User: A loop methionine, the first of an adjacent pair, stands out in this site on PTS glucose transporter subunit IIA from Holdemanella. How does the starting nanobody meet it?

Target: MFNFLKKKKSDKKILVSYAKGKFIPITAVPDPIFSEKMMGDGVAILIAGDTIYAPCDAKVAMVATTYHAVGLNLVDGTELLIHIGLETVNLNGKGFTPLVKANDEIKKGEPIMKIDLNVMKENNLELYTPLVVLNQDSHPFKDIHKQDDIEVGDELIQFN

Starting binder: QVQLQESGGGLVQAGGSLRLSCAASGSVTSFNLMDWDRQAPGKQRELVATIKDDGKTYYADSVKGRFTISRDNAKNTVYLQMNSLKPEDTAVYYCNALEYSGGGPLGYYWGQGTQVTVSS

Co-folded model of the target and the binder:
């Protein structure tokens, strides 16, 4: 079997929602590193649930040592960063339980991080959670979300 | 394994200058993005400046024209030149960096911070 066959019924890759909550355009995240797209273009969710899920099949590139960020590599070379909440680095890992580690192969919809929402509430932390395409110049995409109240698995991003 | 260490903070009079440095210790491939944040007592942490590996920069409005971010890629070091300092610039300054190669993100790091105090 030749592995060069890339064409299928649909060649367009879709990322599904990694969280339950409210859809937030990346430009509306109250942190300029995201809203000015310094890390890249993307979307965000204001999280209402306690679990982050894989938005696609991926390899885990890294989990931050304070667990507030996860990097994912897709087979087509797309590079993603999910940054969980804003200023959550200050928790030094408190309130996060990673369910994956670097180099794990993960499937769309697989849980990757548990969040203790009581810890977040007690610390008055905003759970604006960007998903950024770090190499967007090589992997252009469009926002395809259909509603602002987001469930896990709802379609968010379609690559060109 | 990789740690960022800030230095160059201290006490300075209003109108003065400081230069902050942030150097990586450990084995590092390269940083795609390096930035400076700050946090004043009782306030939220805010982005001050950022610099990409291609030299593109961003500055918060509160520091534009007074602060300059620069980097030395050979040393994996980022600098913040802070001129015309004001009491409002008093904060702990943190550096952050995304380690990234053509094969994807390798790590996301931050430092312990350095105190900057601007007296009137």
């Amino acid at each position: 079997m030749f592995n060069f066959l890339k064409k299928k019924k649909s060649d367009k890759k879709i990322l599904v929602s990694y969280a339950k909550g409210k859809f937030i355009p990346i430009t509306a995240v109250p942190d300029p590193i995201f809203s000015e797209k310094m890390m890249g273009d993307g979307v965000a969710i204001l999280i209402a649930g306690d679990t982050i899920y894989a938005p696609c099949d991926a390899k885990v590139a890294m989990v931050a040592t304070t667990y507030h960020a996860v990097g994912l590599n897709l087979v087509d070379g797309t590079e993603l960063l999910i940054h969980i909440g804003l200023e959550t680095v200050n928790l030094n890992g408190k309130g996060f339980t990673p369910l994956v580690k670097a180099n794990d192969e993960i499937k769309k919809g697989e849980p990757i991080m548990k969040i203790d929402l009581n810890v977040m509430k007690e610390n008055n932390l905003e759970l604006y959670t960007p998903l950024v395409v770090l190499n967007q110049d090589s992997h252009p995409f469009k926002d395809i979300h259909k509603q602002d109240d987001i469930e896990v698995g709802d379609e968010l991003i379609q690559f060109n | 394994q990789v740690q960022l260490q800030e230095s160059g903070g201290g006490l300075v009079q209003a109108g003065g200058s400081l230069r902050l440095s942030c150097a990586a210790s450990g084995s590092v491939t390269s940083f795609n993005l390096m930035d400076w944040d700050r946090q004043a007592p009782g306030k939220q942490r805010e982005l001050v400046a950022t610099i990409k590996d291609d030299g593109k920069t961003y500055y918060a409005d509160s520091v534009k024209g007074r602060f300059t971010i620069s980097r030395d890629n050979a040393k994996n070091t980022v600098y913040l030149q802070m001129n015309s300092l004001k009491p409002e610039d008093t904060a702990v300054y943190y550096c952050n960096a995304l380690e990234y190669s053509g094969g994807g993100p390798l790590g996301y790091y931050w430092g312990q911070g350095t105190q900057v105090t601007v007296s009137s």

Advisor: All structures and binding effects here are computed, not measured. Numbering runs sequentially along each chain, with no antibody scheme. That methionine, target M38, touches binder L33, T50, K52 and Y58. The binder's CDR3 loop reaches target strand residues A61, N73 and E79. This design is our first template, meaning the best so far, on which each mutant is built.

User: Is K56R/G104A/Y108E bad news for binding?

Advisor: Yes, binding is predicted to weaken. In the template, binder Y108 lies against target M39, H68, A69 and H83, and binder G104 hydrogen-bonds through its backbone to target E79. The mutant cannot be placed reliably, so the cause is unclear.

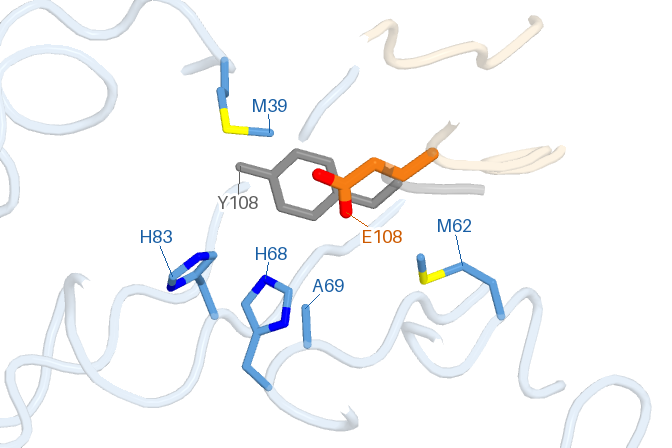
Y108E near target M39, H68 and H83, with the old side chain gray, the new one orange and target residues blue. Throughout, dashed lines are the polar contacts of just the one model drawn; the description keeps to bonds found in a majority of the models.

User: Suppose Y58K were introduced. What would happen?

Advisor: Binding would probably weaken. This CDR2 tyrosine covers target P32, E36 and M38. No dependable pose emerges with lysine, which may be a poor substitute for a flat ring against proline and methionine.

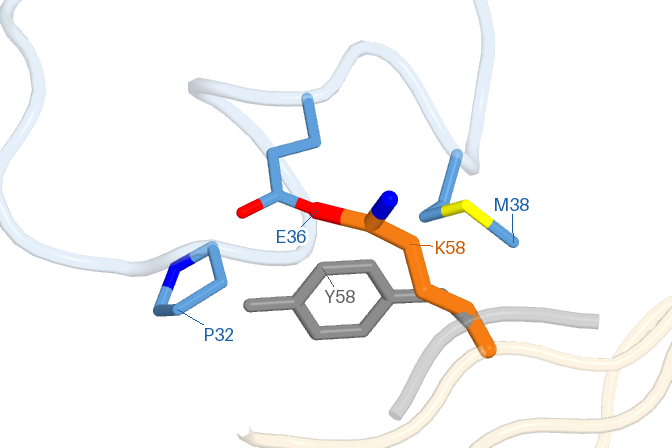
Y58K beside target P32, E36 and M38.

User: Does S101P/G103S/P105V strengthen the binder's hold?

Advisor: No, predicted binding stays roughly level, and the template stands. Binder G103's backbone bond to target N73 disappears, as does P105's packing against target A61, E79 and L134, suggesting these contacts are dispensable here.

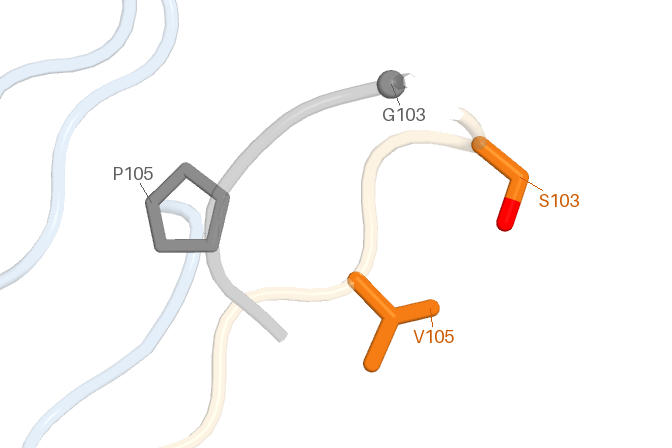
P105V and G103S, with the old binder laid onto the new pose.

User: Is G103R/G104W/Y108L likely to hurt the interaction?

Advisor: Yes, it likely hurts. Two binder glycines whose backbones bond to target N73 and E79 become bulky, and the Y108 ring is removed. Crowding is plausible, but there is no trustworthy pose to check.

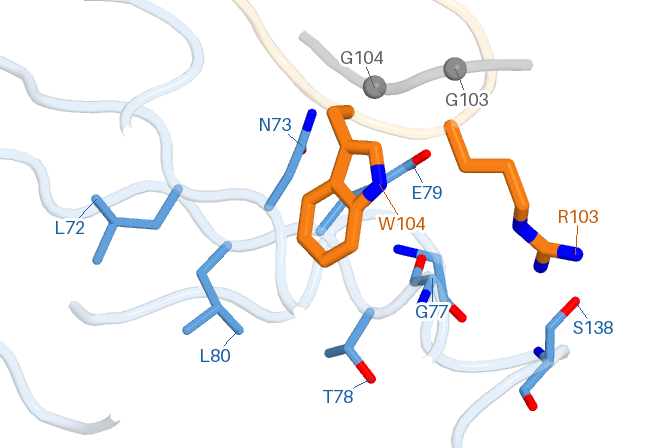
G104W and G103R laid onto the template's pose, near target N73 and E79.

User: Is K56R alone bad news?

Advisor: No, it is predicted to be good news, and this mutant becomes the template. The CDR2 lysine has no lasting target contact, and arginine only grazes target M38, which hardly explains the gain.

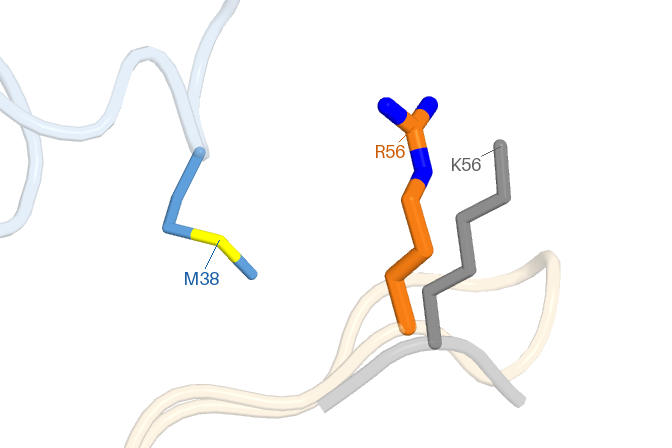
K56R beside target M38.

User: What would happen with L33F/L106W/Y108D?

Advisor: Binding would likely improve greatly, and all three edits enter the template. Binder L106 merely brushes target M62, whereas W106 spreads across target A61, M62, G71, E79, L80, L81 and L134. It also hydrogen-bonds to target N73 and pairs backbone to backbone with A61.

Binder F33 in CDR1 keeps target M38 and M39, while position 108 trades target M39 and H83 for M62. The pose shifts, bringing binder Q44 against target N90. The broad indole seems well suited to this largely nonpolar strand surface, though its contribution is not isolated.

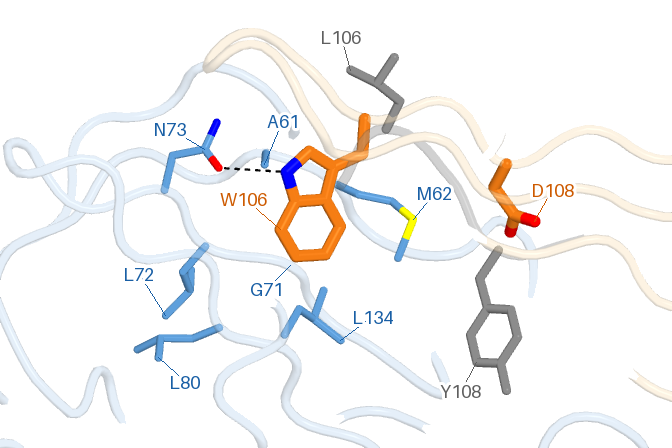
L106W and Y108D with target A61, M62, N73 and L134.

User: Does Y100F strengthen the hold?

Advisor: No, modelled binding gets weaker. The CDR3 ring keeps target L134 but leaves E79, and binder G103 loses its bond to target N73. The hydroxyl may help seat the loop beside the acidic side chain.

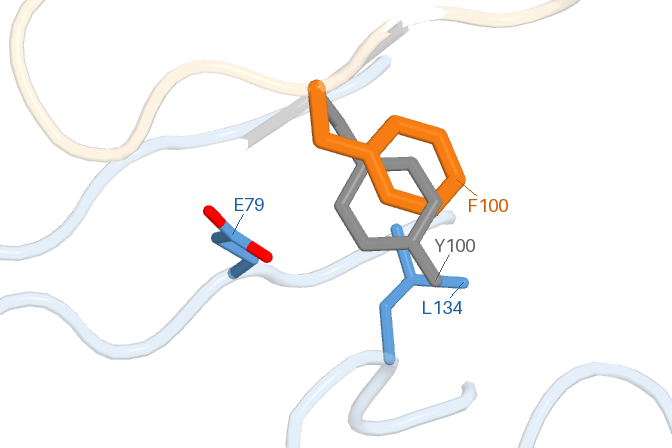
Y100F beside target E79 and L134.

User: Is F33W/L98F/G104E likely to hurt?

Advisor: Yes, it likely does, despite a salt bridge from binder E104 to target K59. Binder F98 rests on target M62, but W33 loses target M38 and binder Y100 loses target E79. The larger rings may disturb the fit.

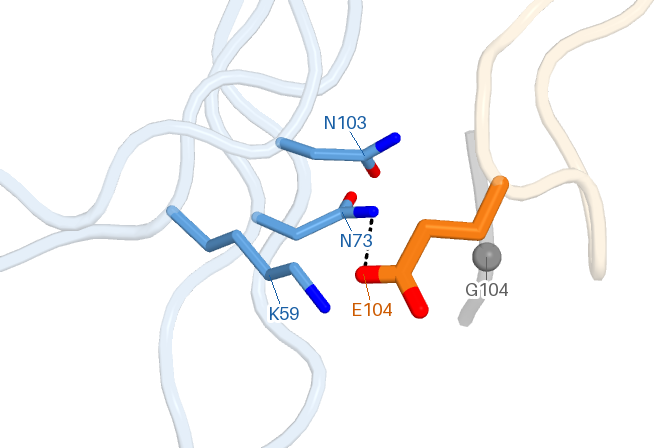
G104E near target K59, N73 and N103.

User: Is Y100F/G102D/P105A bad news?

Advisor: Yes, predicted binding falls sharply. Binder D102 puts a negative charge near target E79, which glycine only skims, so repulsion may contribute. Binder F100 keeps its packing this time and A105 remains peripheral, but G103 again loses its bond to target N73.

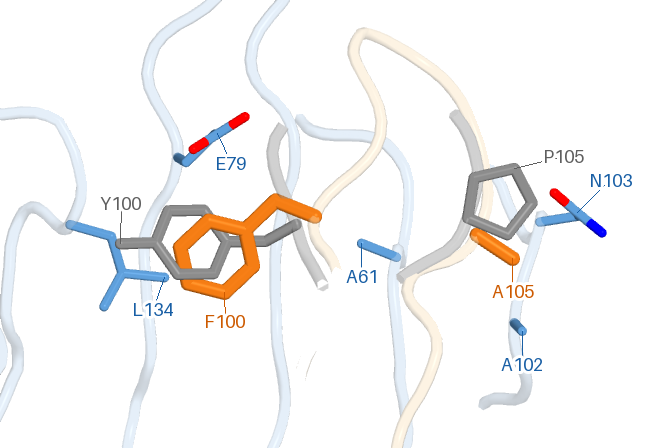
Y100F and P105A with target A61, E79, N103 and L134.

User: Suppose V28I/Y58H/W106I were introduced. What follows?

Advisor: Binding would probably weaken greatly, with no reliable pose. Binder V28 has no stable contact to lose, so the likelier causes are removing Y58 from target P32 and I33, and removing the indole from the target's strands.

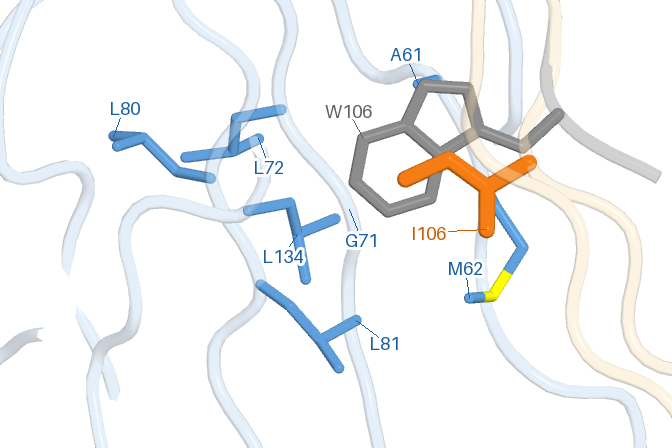
W106I with target A61, M62, G71 and L134.

User: Does V28T/F31L/G104I strengthen the hold?

Advisor: Yes, computed binding strengthens, making this the template. Binder position 104 exchanges a backbone bond to target N73 for packing against target K59, A61, N73 and N103. Binder D108 gains hydrogen bonds to target T65, and binder L98 settles on target M62. Neither CDR1 position touches the target steadily, so isoleucine's added surface is a plausible but unproven cause.

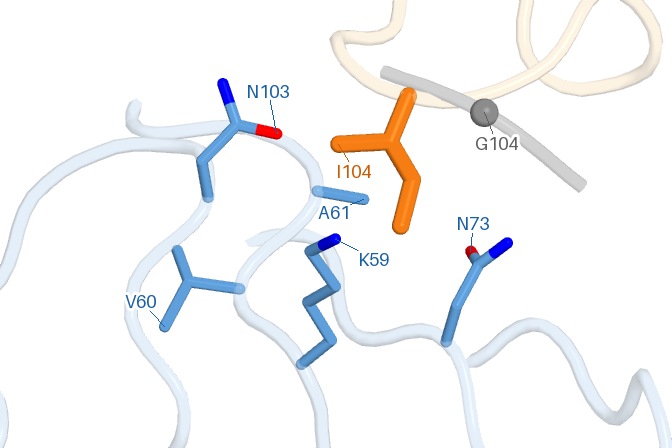
G104I among target K59, A61, N73 and N103.

User: Is S101G likely to hurt?

Advisor: No, the interaction probably stays the same, and the template keeps serine. Either residue only grazes target E79.

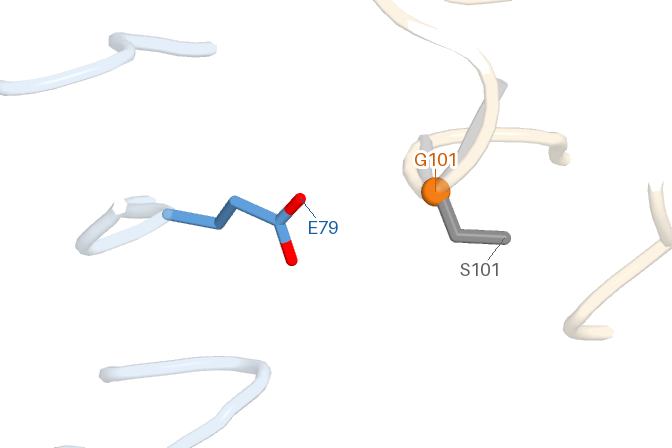
S101G near target E79.

User: Is I104N bad news?

Advisor: Neither good nor bad, by prediction, so isoleucine stays. Asparagine retains only the contact with target K59, suggesting that isoleucine's wider packing is not essential and may not explain the earlier gain.

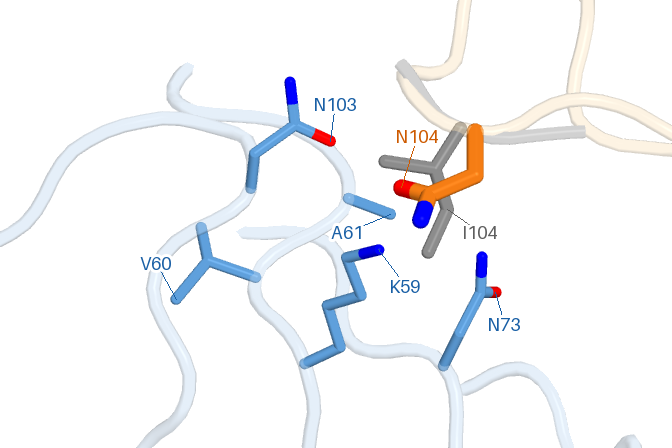
I104N near target K59, A61, N73 and N103.

User: What would L98V/Y100L/D108E do?

Advisor: Binding would probably weaken greatly. Binder V98 and E108 both lose target M62, although E108 still bonds to target T65 and L100 still meets target E79 and L134. Binder framework residues L47 and W110 also lose target I33 and V89, respectively, suggesting a widespread loosening.

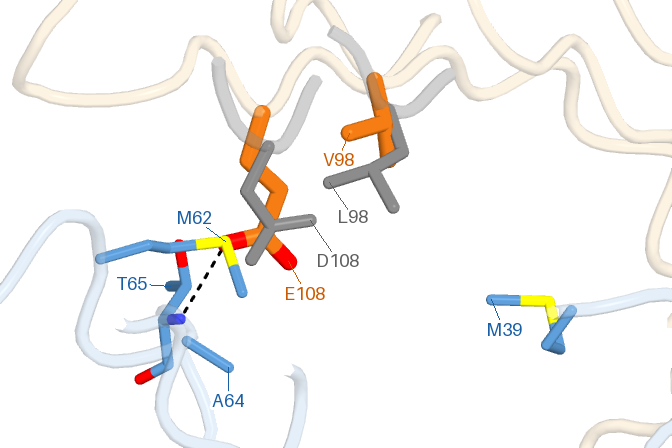
D108E and L98V with target M39, M62 and T65.

User: Does F33L/I104G/W106L strengthen the hold?

Advisor: No, predicted binding gets far weaker. Binder L106 keeps only target M62, G104 has no steady contact, and L33 trades target M39 for I33. The pose shifts and the framework loses target N90, consistent with tryptophan acting as an anchor.

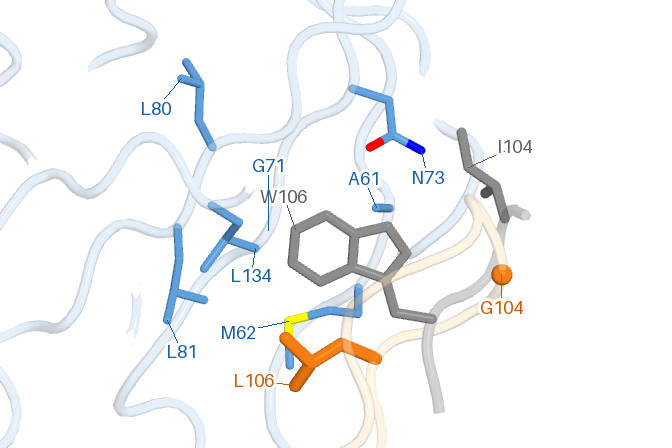
W106L and I104G with target A61, M62, N73 and L134.

User: Is I51E/W106Y/D108Q likely to hurt?

Advisor: Yes, it likely hurts badly, and no pose is dependable. The edits replace the binder's indole on the target strands and its aspartate at target T65, and put a charge at a nonpolar CDR2 position near target M38. Any of these could contribute.

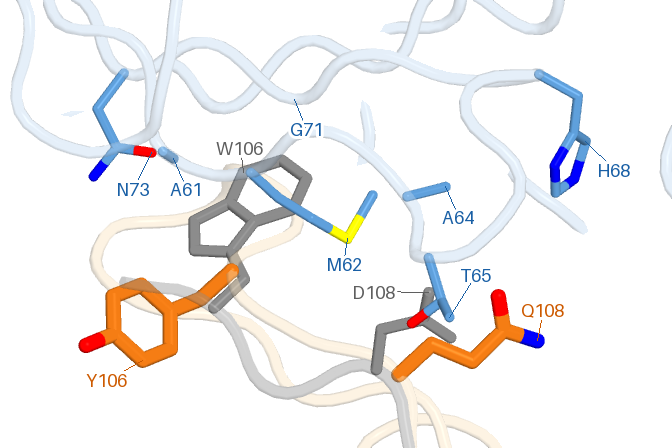
W106Y and D108Q laid onto the template's pose, near target A61, M62, T65 and N73.

User: Which design is best overall?

Advisor: The template carrying V28T/F31L/L33F/K56R/G104I/L106W/Y108D, which is predicted to bind far better than the start and has a confidently modelled interface.

Final binder: QVQLQESGGGLVQAGGSLRLSCAASGSTTSLNFMDWDRQAPGKQRELVATIKDDGRTYYADSVKGRFTISRDNAKNTVYLQMNSLKPEDTAVYYCNALEYSGGIPWGDYWGQGTQVTVSS

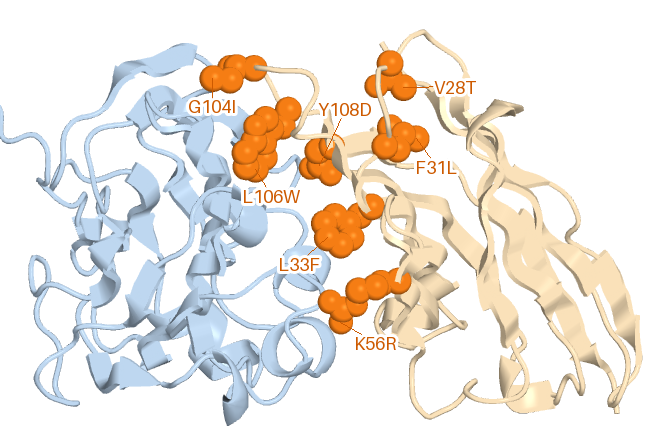
The final complex, with the target pale blue, the binder pale orange and side chains that differ from the start as orange spheres.

User: What does this target want from a binder?

Advisor: The predictions favor tryptophan at binder position 106, covering the target strands around A61 and M62 and bonding to N73. Nearby they favor binder Y100 against target E79 and L134, binder L98 on target M62, and binder D108 bonded to target T65. Binder position 104 accepts isoleucine or asparagine.

Around target M38, they favor binder F33, R56 and Y58, with the framework resting on target I33, V89 and N90. Single edits support the preferences for R56, Y58 and Y100; the others are inferred from combined edits and contacts.

They argue against Y58K and Y100F and, less directly, against shrinking binder W106, giving up packing on target M62, or placing a negative charge beside target E79.